Round by Round: A Nanobody Against a BLUF Domain-Containing Protein

The target is a BLUF domain-containing protein from the bacterium Amaricoccus sp., and the sequence used may be only one domain of it. BLUF domains are best known as flavin-binding sensors of blue light. The binder is a nanobody, a single antibody domain of 119 residues that contacts its target mainly through three loops, CDR1, CDR2 and CDR3. Residues are numbered sequentially along each chain.

Target sequence: MQLVYVSTAAETLRPADLDAIAEVSRRRNEKAGLTGFLLHQGPRFYGVLEGPTRALFARMEAIVTDPRHRRVVVLREDTVTERRFRNWSFGTLPMVPIRPAQGATVEFIRDFARRM

Starting nanobody sequence: EVQLVESGGGVVQPGGSLRLSCAASGSTFSSNNMAWYRQAPGKQRELVALITSRGNTVSADSVKGRFTISRVNAKDTVYLQMNSLRPEDTALYYCYMAPVIYGEYEDYWGQGTLVTVSS

Folding the sequences together gives this model.
């Protein structure tokens, strides 16, 4: 299973919070056998998770209740035969270019996921 | 063009049950994830439950075991079965859908249905 989601970062989120998110998420995702990435760009998080369906959705329950973001939207849910990522990682884009269409946002996540 | 119409809210005693319904129009319902959110007075809108187009579900810890989200794609309708209601469940409940159209997504909210749990 591969899941792509987007969320809105909490307005009180500080740079140290991003480091904590990356560290805890890497540890928990590895323990659950999940691979993928989490991208922070502007007010948004873009997530990709890959792995066994049960483990993935158990992890998603913790993700959707995390107060460090809100309004989690699942953009894609695909059954996959092989993983696109060897591990789970985190990245931040420091600048949002002149706002692309919402479709360009979804396509950007997919392209970014392919390069990792 | 997407319209979401909620129904089923009302006043109920603690321990009671309600079933909320949300009828969707103007989009391919079966391809979209659906969710219920709620907003209590003085609080931010929070996720209650989400159901994916493939039928996988996620629920907030506060309602786990008490509320069940479901969907009937033939009716373009998502439901929230609410059991063992408590006063803290009092809120305006919103249906939510974010279809991806031409590679974009847009937020669509219903107008909300009020649930009041009081003796």
């Amino acid at each position: 299973m591969q899941l792509v989601y987007v969320s809105t970062a909490a307005e009180t989120l500080r740079p140290a919070d991003l480091d904590a998110i990356a560290e805890v998420s890497r540890r928990r995702n590895e323990k659950a056998g999940l691979t993928g990435f989490l991208l922070h760009q502007g007010p948004r998080f873009y997530g990709v998770l890959e792995g066994p369906t049960r483990a993935l959705f158990a992890r998603m329950e913790a993700i959707v209740t995390d107060p460090r973001h809100r309004r989690v939207v699942v953009l894609r849910e695909d059954t996959v035969t092989e993983r696109r990522f060897r591990n789970w990682s985190f990245g931040t884009l420091p600048m949002v270019p002149i706002r692309p269409a919402q479709g360009a946002t979804v396509e950007f996540i997919r392209d970014f996921a392919r390069r990792m | 063009e997407v319209q979401l119409v909620e129904s089923g809210g009302g006043v109920v005693q603690p321990g009671g049950s309600l079933r909320l319904s949300c009828a969707a129009s103007g989009s391919t319902f079966s391809s979209n994830n659906m969710a219920w959110y709620r907003q209590a007075p003085g609080k931010q809108r929070e996720l209650v439950a989400l159901i994916t187009s493939r039928g996988n579900t996620v629920s907030a810890d506060s309602v786990k075991g008490r509320f069940t989200i479901s969907r009937v794609n033939a009716k373009d309708t998502v439901y929230l079965q609410m059991n063992s209601l408590r006063p803290e469940d009092t809120a305006l409940y919103y249906c939510y859908m974010a279809p991806v159209i031409y590679g974009e997504y847009e937020d669509y909210w219903g107008q909300g249905t009020l649930v009041t749990v009081s003796s």

The site combined oily and charged surface. Target residues Phe57, Met60, Glu61 and Val64 lay on helices, Val6, Arg44, Val73, Val74, Leu75 and Glu77 on strands, and Arg71 in a loop. In the starting model, the nanobody's CDR2 covered the helical residues and Glu77, while CDR3 reached the strands and Arg71. Every structure and every outcome described here was computed from modelled complexes of the two proteins, not measured, so whether any of these designs really binds is unknown.

In each round, one or two replacements were made in the parent sequence, meaning the best design so far. A predicted gain made the new design the parent; otherwise the parent stayed as it was.

Round 1. The replacements were N33K in CDR1 and E104Q in CDR3. Together they brought a large predicted loss, and the parent sequence stayed as it was. In the parent, the side chain of Asn33 hydrogen-bonded to the backbone of target Val74 and also rested against that residue, while Glu104 touched target Ala101. With both replaced, the model found no dependable placement for the nanobody. Lysine is longer than asparagine and may have crowded the spot beside Val74, but the pair was never separated, so the blame cannot be assigned.

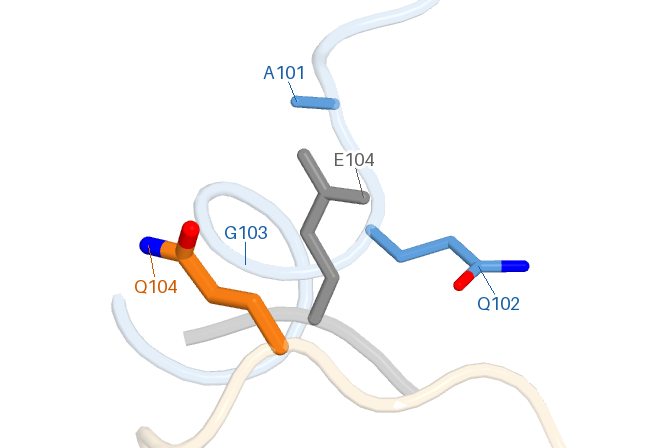
Close-up of E104Q, with the old side chain in gray, the new one in orange and target residues Ala101, Gln102 and Gly103 in blue, the variant laid onto the parent's pose. Throughout, dashed lines are the polar contacts of just the one model drawn; some don't hold up in repeat predictions, and the text doesn't count them.

Round 2. T52A, in CDR2, was made alone. A large predicted loss followed, and the parent sequence did not change. Thr52 had lain against target Phe57 and Glu77 and had hydrogen-bonded to Glu77. The alanine version had no reliable pose. Alanine lacks threonine's hydroxyl group and cannot make that side-chain hydrogen bond, which probably contributed.

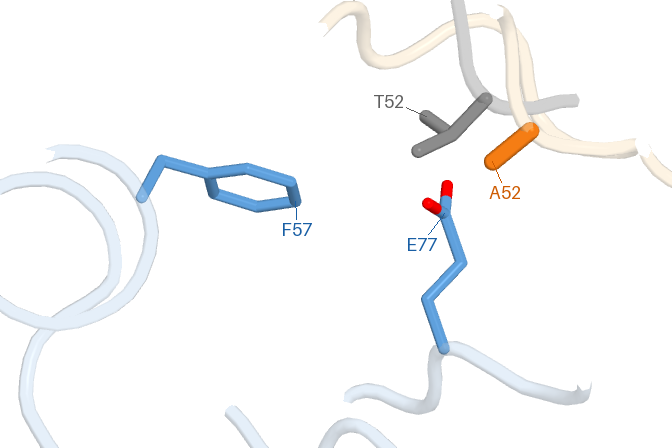
Close-up of T52A beside target residues Phe57 and Glu77.

Round 3. Here the single replacement was R54I, also in CDR2. The outcome was another large predicted loss, with no change of parent. Arg54 had been closely tied to target Glu77: its side chain and its backbone each made a hydrogen bond there, and the two residues were packed together. With isoleucine the model could not settle on a pose. Isoleucine is uncharged, so a likely reason is that nothing at this position complemented the negative charge of Glu77.

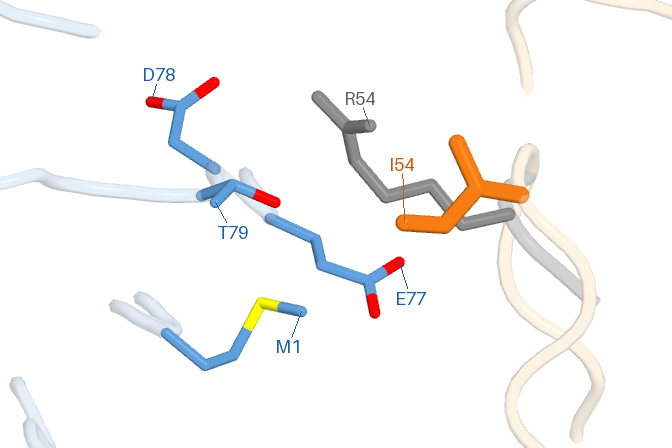
Close-up of R54I with target residues Met1, Glu77, Asp78 and Thr79.

Round 4. R54K in CDR2 was combined with Y102R in CDR3. This pair gave a predicted gain, and both replacements were carried forward. Lys54 still packed on target Glu77, though without the hydrogen bonds Arg54 had made. Residue 102 had no steady target contact before or after. Elsewhere, the nanobody's Val58 now reached target Phe57, Lys64 packed on Glu61, and the backbone of Asp61 hydrogen-bonded to Thr65. In exchange, Asn33, Ala98 and Tyr105 lost their packing on Val74, Val73 and Val6 respectively. Lysine keeps the positive charge facing Glu77, which may be why the change was tolerated, but the gain cannot be credited to either replacement.

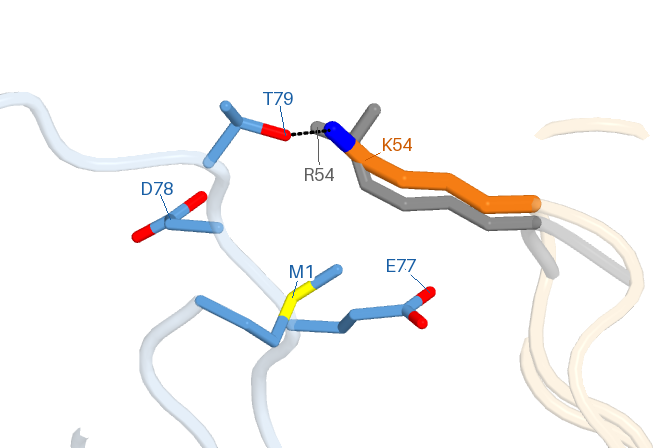
Close-up of R54K with target residues Met1, Glu77, Asp78 and Thr79.

Round 5. N56K in CDR2 and Y105M in CDR3 were introduced together. The result was a large predicted loss, so the round 4 design remained the parent. In it, Asn56 packed on target Phe57 and hydrogen-bonded to Glu77. Tyr105 lay against target Ala101 and Gln102, and its side chain hydrogen-bonded to the backbone of Gln102. The double variant had no trustworthy pose. Methionine has neither the ring nor the hydroxyl of tyrosine, a plausible part of the problem, although the lysine may have mattered as much.

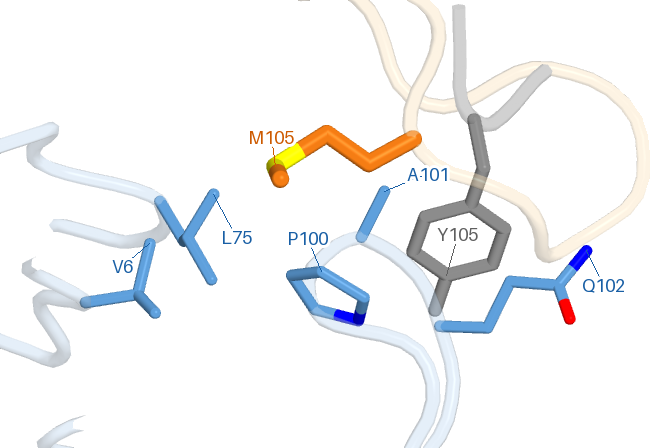
Close-up of Y105M with target residues Val6, Leu75, Pro100, Ala101 and Gln102, the variant laid onto the parent's pose.

Round 6. T52R and Y105F were the next replacements, one in CDR2 and one in CDR3. They too produced a large predicted loss and were dropped. Thr52 still contacted target Phe57 and Glu77, and Tyr105 still held the backbone of Gln102. Neither contact could be traced in the variant, whose placement was unreliable. Phenylalanine keeps tyrosine's ring but has no hydroxyl, so it could not have replaced the hydrogen bond to Gln102. How much of the loss came from Arg52 is unknown.

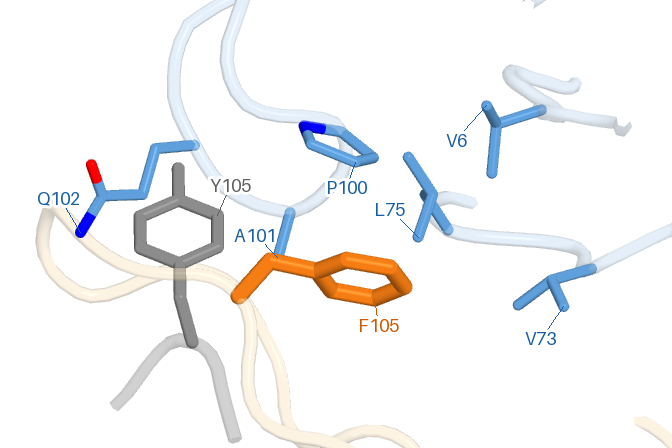
Close-up of Y105F with target residues Val6, Val73, Leu75, Pro100, Ala101 and Gln102, the variant laid onto the parent's pose.

Round 7. N33F in CDR1 was paired with T52K in CDR2. Once more there was a large predicted loss, and the parent sequence was kept. Asn33 had hydrogen-bonded through its side chain to the backbone of target Val74, and Thr52 had contacted Phe57 and Glu77. No credible pose came out of the model. The side chain of phenylalanine is nonpolar and cannot supply the bond that Asn33 made, which may explain part of the result. The two effects remain entangled.

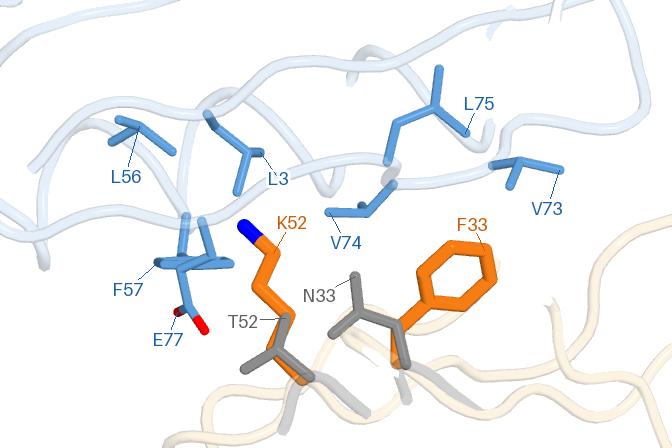
Close-up of T52K and N33F with target residues Leu3, Leu56, Phe57, Val73, Val74, Leu75 and Glu77, the variant laid onto the parent's pose.

Round 8. A single CDR3 replacement, I101R, was made. It earned a predicted gain, and Arg101 became part of the parent sequence. Ile101 had packed on target Leu75 and Arg76, whereas Arg101 had no steady contact with the target. The whole pose shifted. Asn33 regained its packing on Val74 and Ala98 its packing on Val73, and Val100 now covered Leu75. The nanobody's Tyr37 lost a hydrogen bond to the backbone of Val72, and Asp61 lost its contacts with Thr65. The gain may reflect this resettled oily packing rather than anything the arginine touched, but the contacts alone do not prove it.

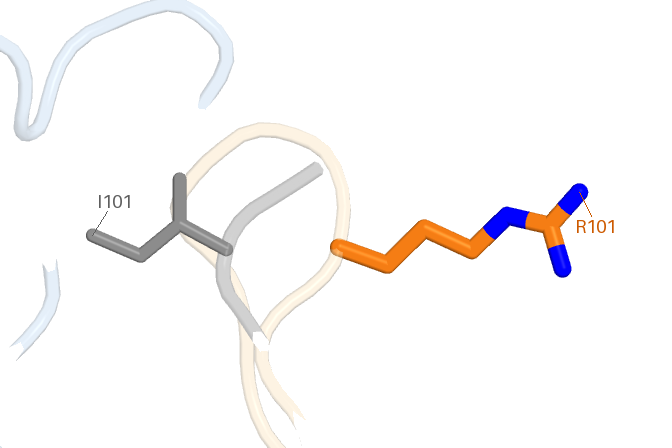
Close-up of I101R, the old binder laid onto the new pose, with no target residue close enough to be drawn.

Round 9. T52G in CDR2 came together with Y105N in CDR3. The prediction was a large loss, and the parent sequence from round 8 stood. Thr52 had kept its contacts with target Phe57 and Glu77, while Tyr105, after the shift in pose, packed on Val6 and Val73. The variant could not be placed with any certainty. Glycine has no side chain with which to replace threonine's contacts, a probable factor, but asparagine also removed an aromatic ring from an oily area.

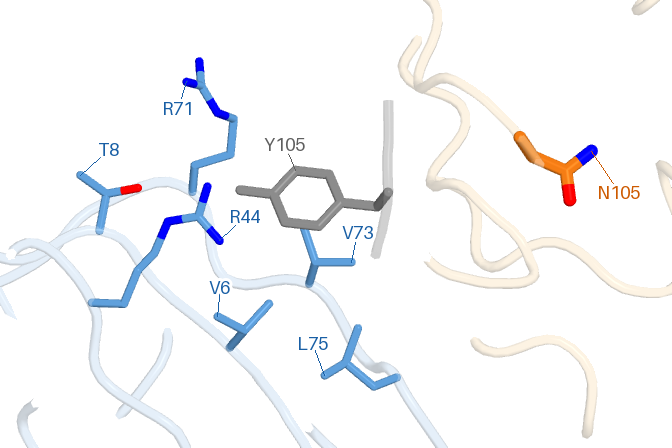
Close-up of Y105N with target residues Val6, Thr8, Arg44, Arg71, Val73 and Leu75, the variant laid onto the parent's pose.

Round 10. The replacements were N56D in CDR2 and Y96M in CDR3. Both were discarded after a large predicted loss. Asn56 had packed on target Phe57 and hydrogen-bonded to Glu77, and Tyr96 had packed on Arg71. The model offered no firm pose for the pair. Aspartate would put a negative charge next to the negative Glu77, so repulsion is a reasonable suspicion, though the part played by Met96 is unresolved.

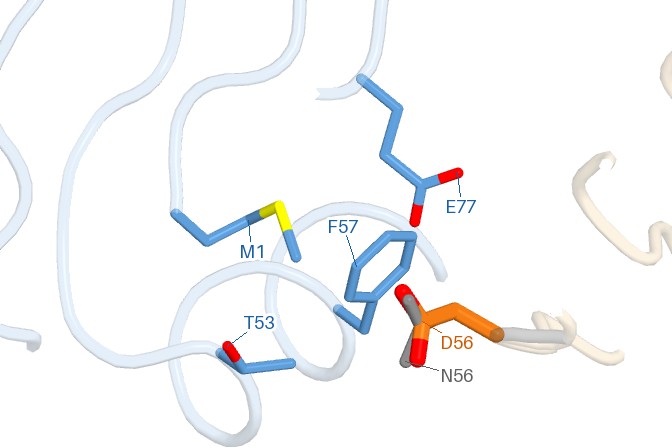
Close-up of N56D with target residues Met1, Thr53, Phe57 and Glu77, the variant laid onto the parent's pose.

Round 11. S53P, in CDR2, was tested alone. It gave a predicted loss, though not a large one, and the parent sequence was retained. Residue 53 made only slight contact with target Glu77, whether serine or proline. Around it, Asn33 gained packing on Val73, Thr52 gained packing on Val74, and the backbone of Lys54 hydrogen-bonded to Glu77, while Val100 came away from Leu75. On balance these contacts do not explain the loss. Proline's stiffness may have strained the loop, but that is only a guess.

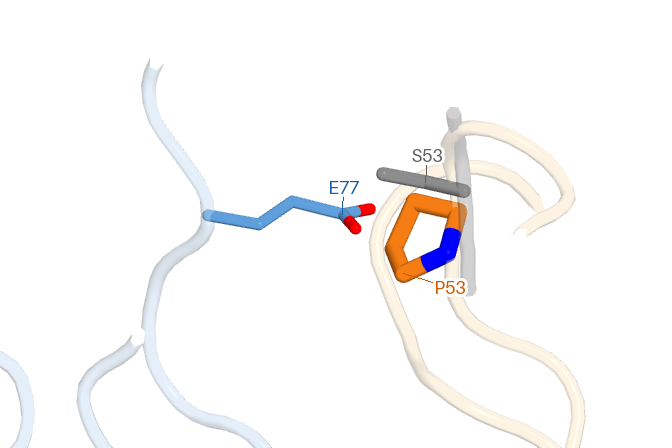
Close-up of S53P with target residue Glu77.

Round 12. K54Y in CDR2 was joined by G103F in CDR3. A large predicted loss resulted, leaving the parent sequence in place. The side chain of Lys54 had hydrogen-bonded to the backbone of target Glu77 and packed on that residue; Gly103 had only grazed Leu75. The variant had no dependable pose. Tyrosine carries no positive charge to match Glu77, which fits the loss seen with isoleucine here in round 3. Phe103, far bulkier than glycine, could equally have done the harm.

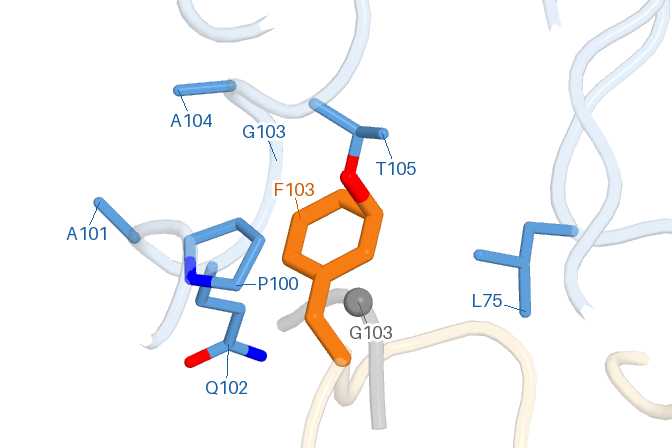
Close-up of G103F with target residues Leu75, Pro100, Ala101, Gln102, Gly103, Ala104 and Thr105.

Round 13. V58T, in CDR2, was the only replacement. The predicted loss was large, and valine stayed in the parent sequence. Val58 had packed on target Phe57, Met60, Glu61 and Val64. Thr58 kept Met60 and Val64, and its side chain hydrogen-bonded to the backbone of Glu61, but its packing on Phe57 and Glu61 was gone. Nearby, the nanobody's Asp61 now sat close to the like-charged Glu61, while Tyr105 gained a hydrogen bond to Arg44. Threonine is more polar than valine, so it probably suited this oily patch less well.

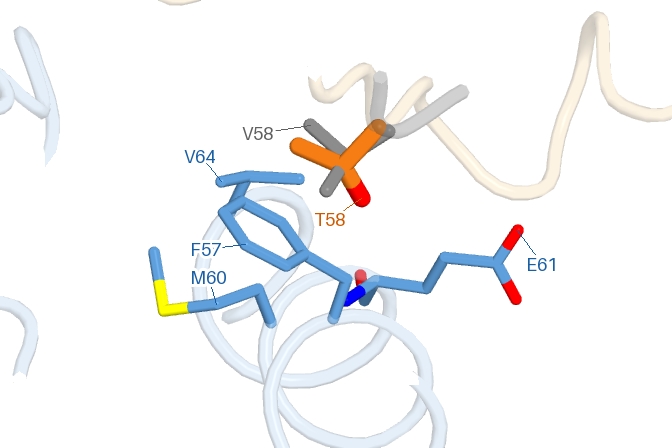
Close-up of V58T with target residues Phe57, Met60, Glu61 and Val64.

Round 14. T52A returned, this time in the newer parent sequence. It again led to a large predicted loss and was not kept. Thr52 had the same contacts as in round 2, packing on target Phe57 and Glu77 and hydrogen-bonding to Glu77, and the alanine variant again lacked a reliable pose. The missing hydroxyl remains the simplest explanation, and the repeat shows that the changes made in between had not removed the dependence on threonine.

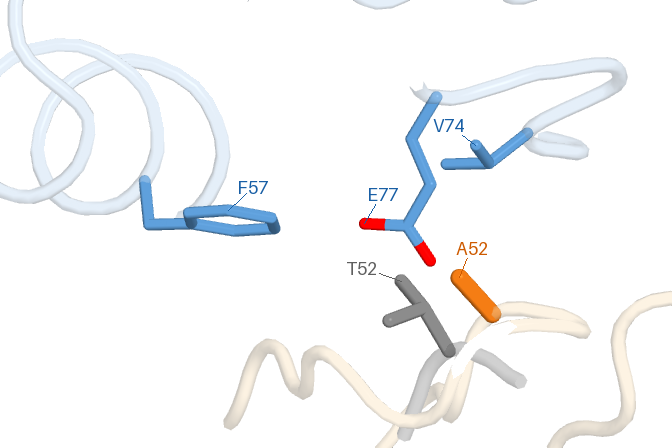
Close-up of T52A with target residues Phe57, Val74 and Glu77.

Round 15. V58I in CDR2 and A98W in CDR3 were made together. The pair suffered a large predicted loss, and the parent sequence was unchanged. Val58 had covered target Phe57, Met60, Glu61 and Val64, and Ala98 had packed on Val73. The model lost any clear placement. Tryptophan is much larger than alanine and may not have fitted against Val73. Isoleucine, only slightly larger than valine, was not tested alone, so its effect is unknown.

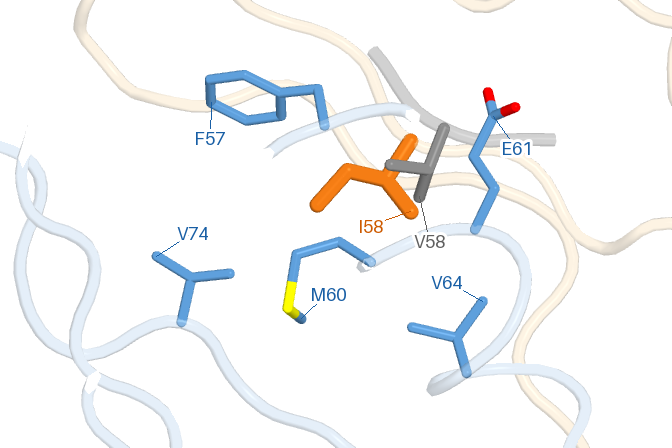
Close-up of V58I with target residues Phe57, Met60, Glu61, Val64 and Val74.

Round 16. V58W put a large aromatic side chain at the same CDR2 position. This also meant a large predicted loss, and Val58 was kept. Trp58 retained all four of valine's target contacts, added Leu3, and hydrogen-bonded to the backbone of Phe57. The pose shifted, however: Thr52 exchanged its packing on Phe57 for packing on Val74, and Val100 left Leu75. More contact at one position did not mean a better design. The likely reason is size, with the bulky ring system displacing its neighbors.

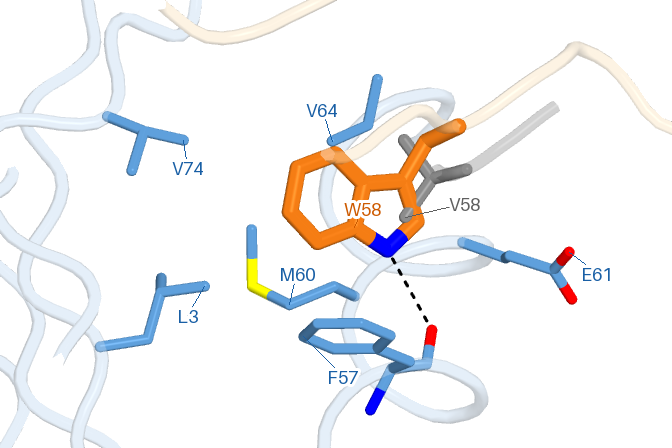
Close-up of V58W with target residues Leu3, Phe57, Met60, Glu61, Val64 and Val74.

Round 17. E104D and D107E, both in CDR3, exchanged one acid for another. The two brought a predicted gain and entered the parent sequence together. Glu104 had only brushed target Pro100, whereas Asp104 formed a salt bridge with Arg44. Glu107 preserved the salt bridge that Asp107 had made with Arg71, though not its packing there, and the nanobody's Tyr37 now packed on Arg71. The extra pairing of opposite charges at Arg44 is a sensible explanation, but the replacements were not tested apart.

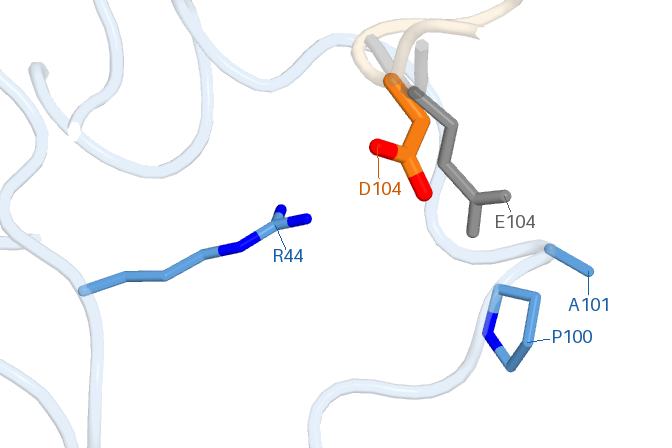
Close-up of E104D with target residues Arg44, Pro100 and Ala101.

That was the last round, and its design was the overall best, with a large predicted gain over the starting nanobody. It carried five replacements: R54K, I101R, Y102R, E104D and D107E.

Final nanobody sequence: EVQLVESGGGVVQPGGSLRLSCAASGSTFSSNNMAWYRQAPGKQRELVALITSKGNTVSADSVKGRFTISRVNAKDTVYLQMNSLRPEDTALYYCYMAPVRRGDYEEYWGQGTLVTVSS

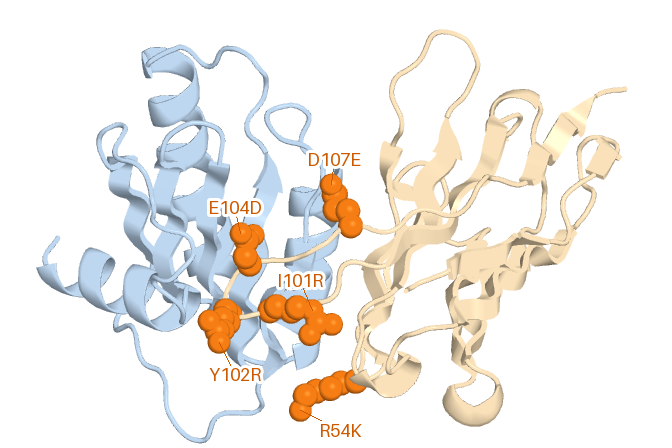
The whole final complex, with the target in pale blue, the binder in pale orange and the side chains that differ from the start shown as orange spheres.

What this target wants from a binder, according to the predictions, is a closely fitted CDR2 and a CDR3 that brings negative charge to the target's arginines. The clearest evidence concerns nanobody positions 52 and 58. Threonine is favored at 52, beside target Phe57 and Glu77: alanine failed alone twice, and glycine, lysine and arginine failed in pairs. Position 58 favors a compact, oily valine over Phe57, Met60 and Val64, since threonine and tryptophan each failed alone.

At position 54, next to Glu77, the predictions favor a positive side chain. Isoleucine failed alone and tyrosine failed in a pair, while lysine came in with a gain it shared with Y102R. Asparagine at 33 and 56 and tyrosine at 105 are best left in place, though every replacement there was tested alongside another. Acids at 104 and 107 suit Arg44 and Arg71, again on the evidence of a pair. Arginine at 101 was favored by itself, despite touching nothing steadily.

The predictions advise against losing the hydroxyl at 52, placing bulk or added polarity at 58, removing the positive charge at 54, and putting proline at 53. They also give reason for caution about a negative charge at 56 and large aromatics at 98 or 103, where the evidence comes only from pairs.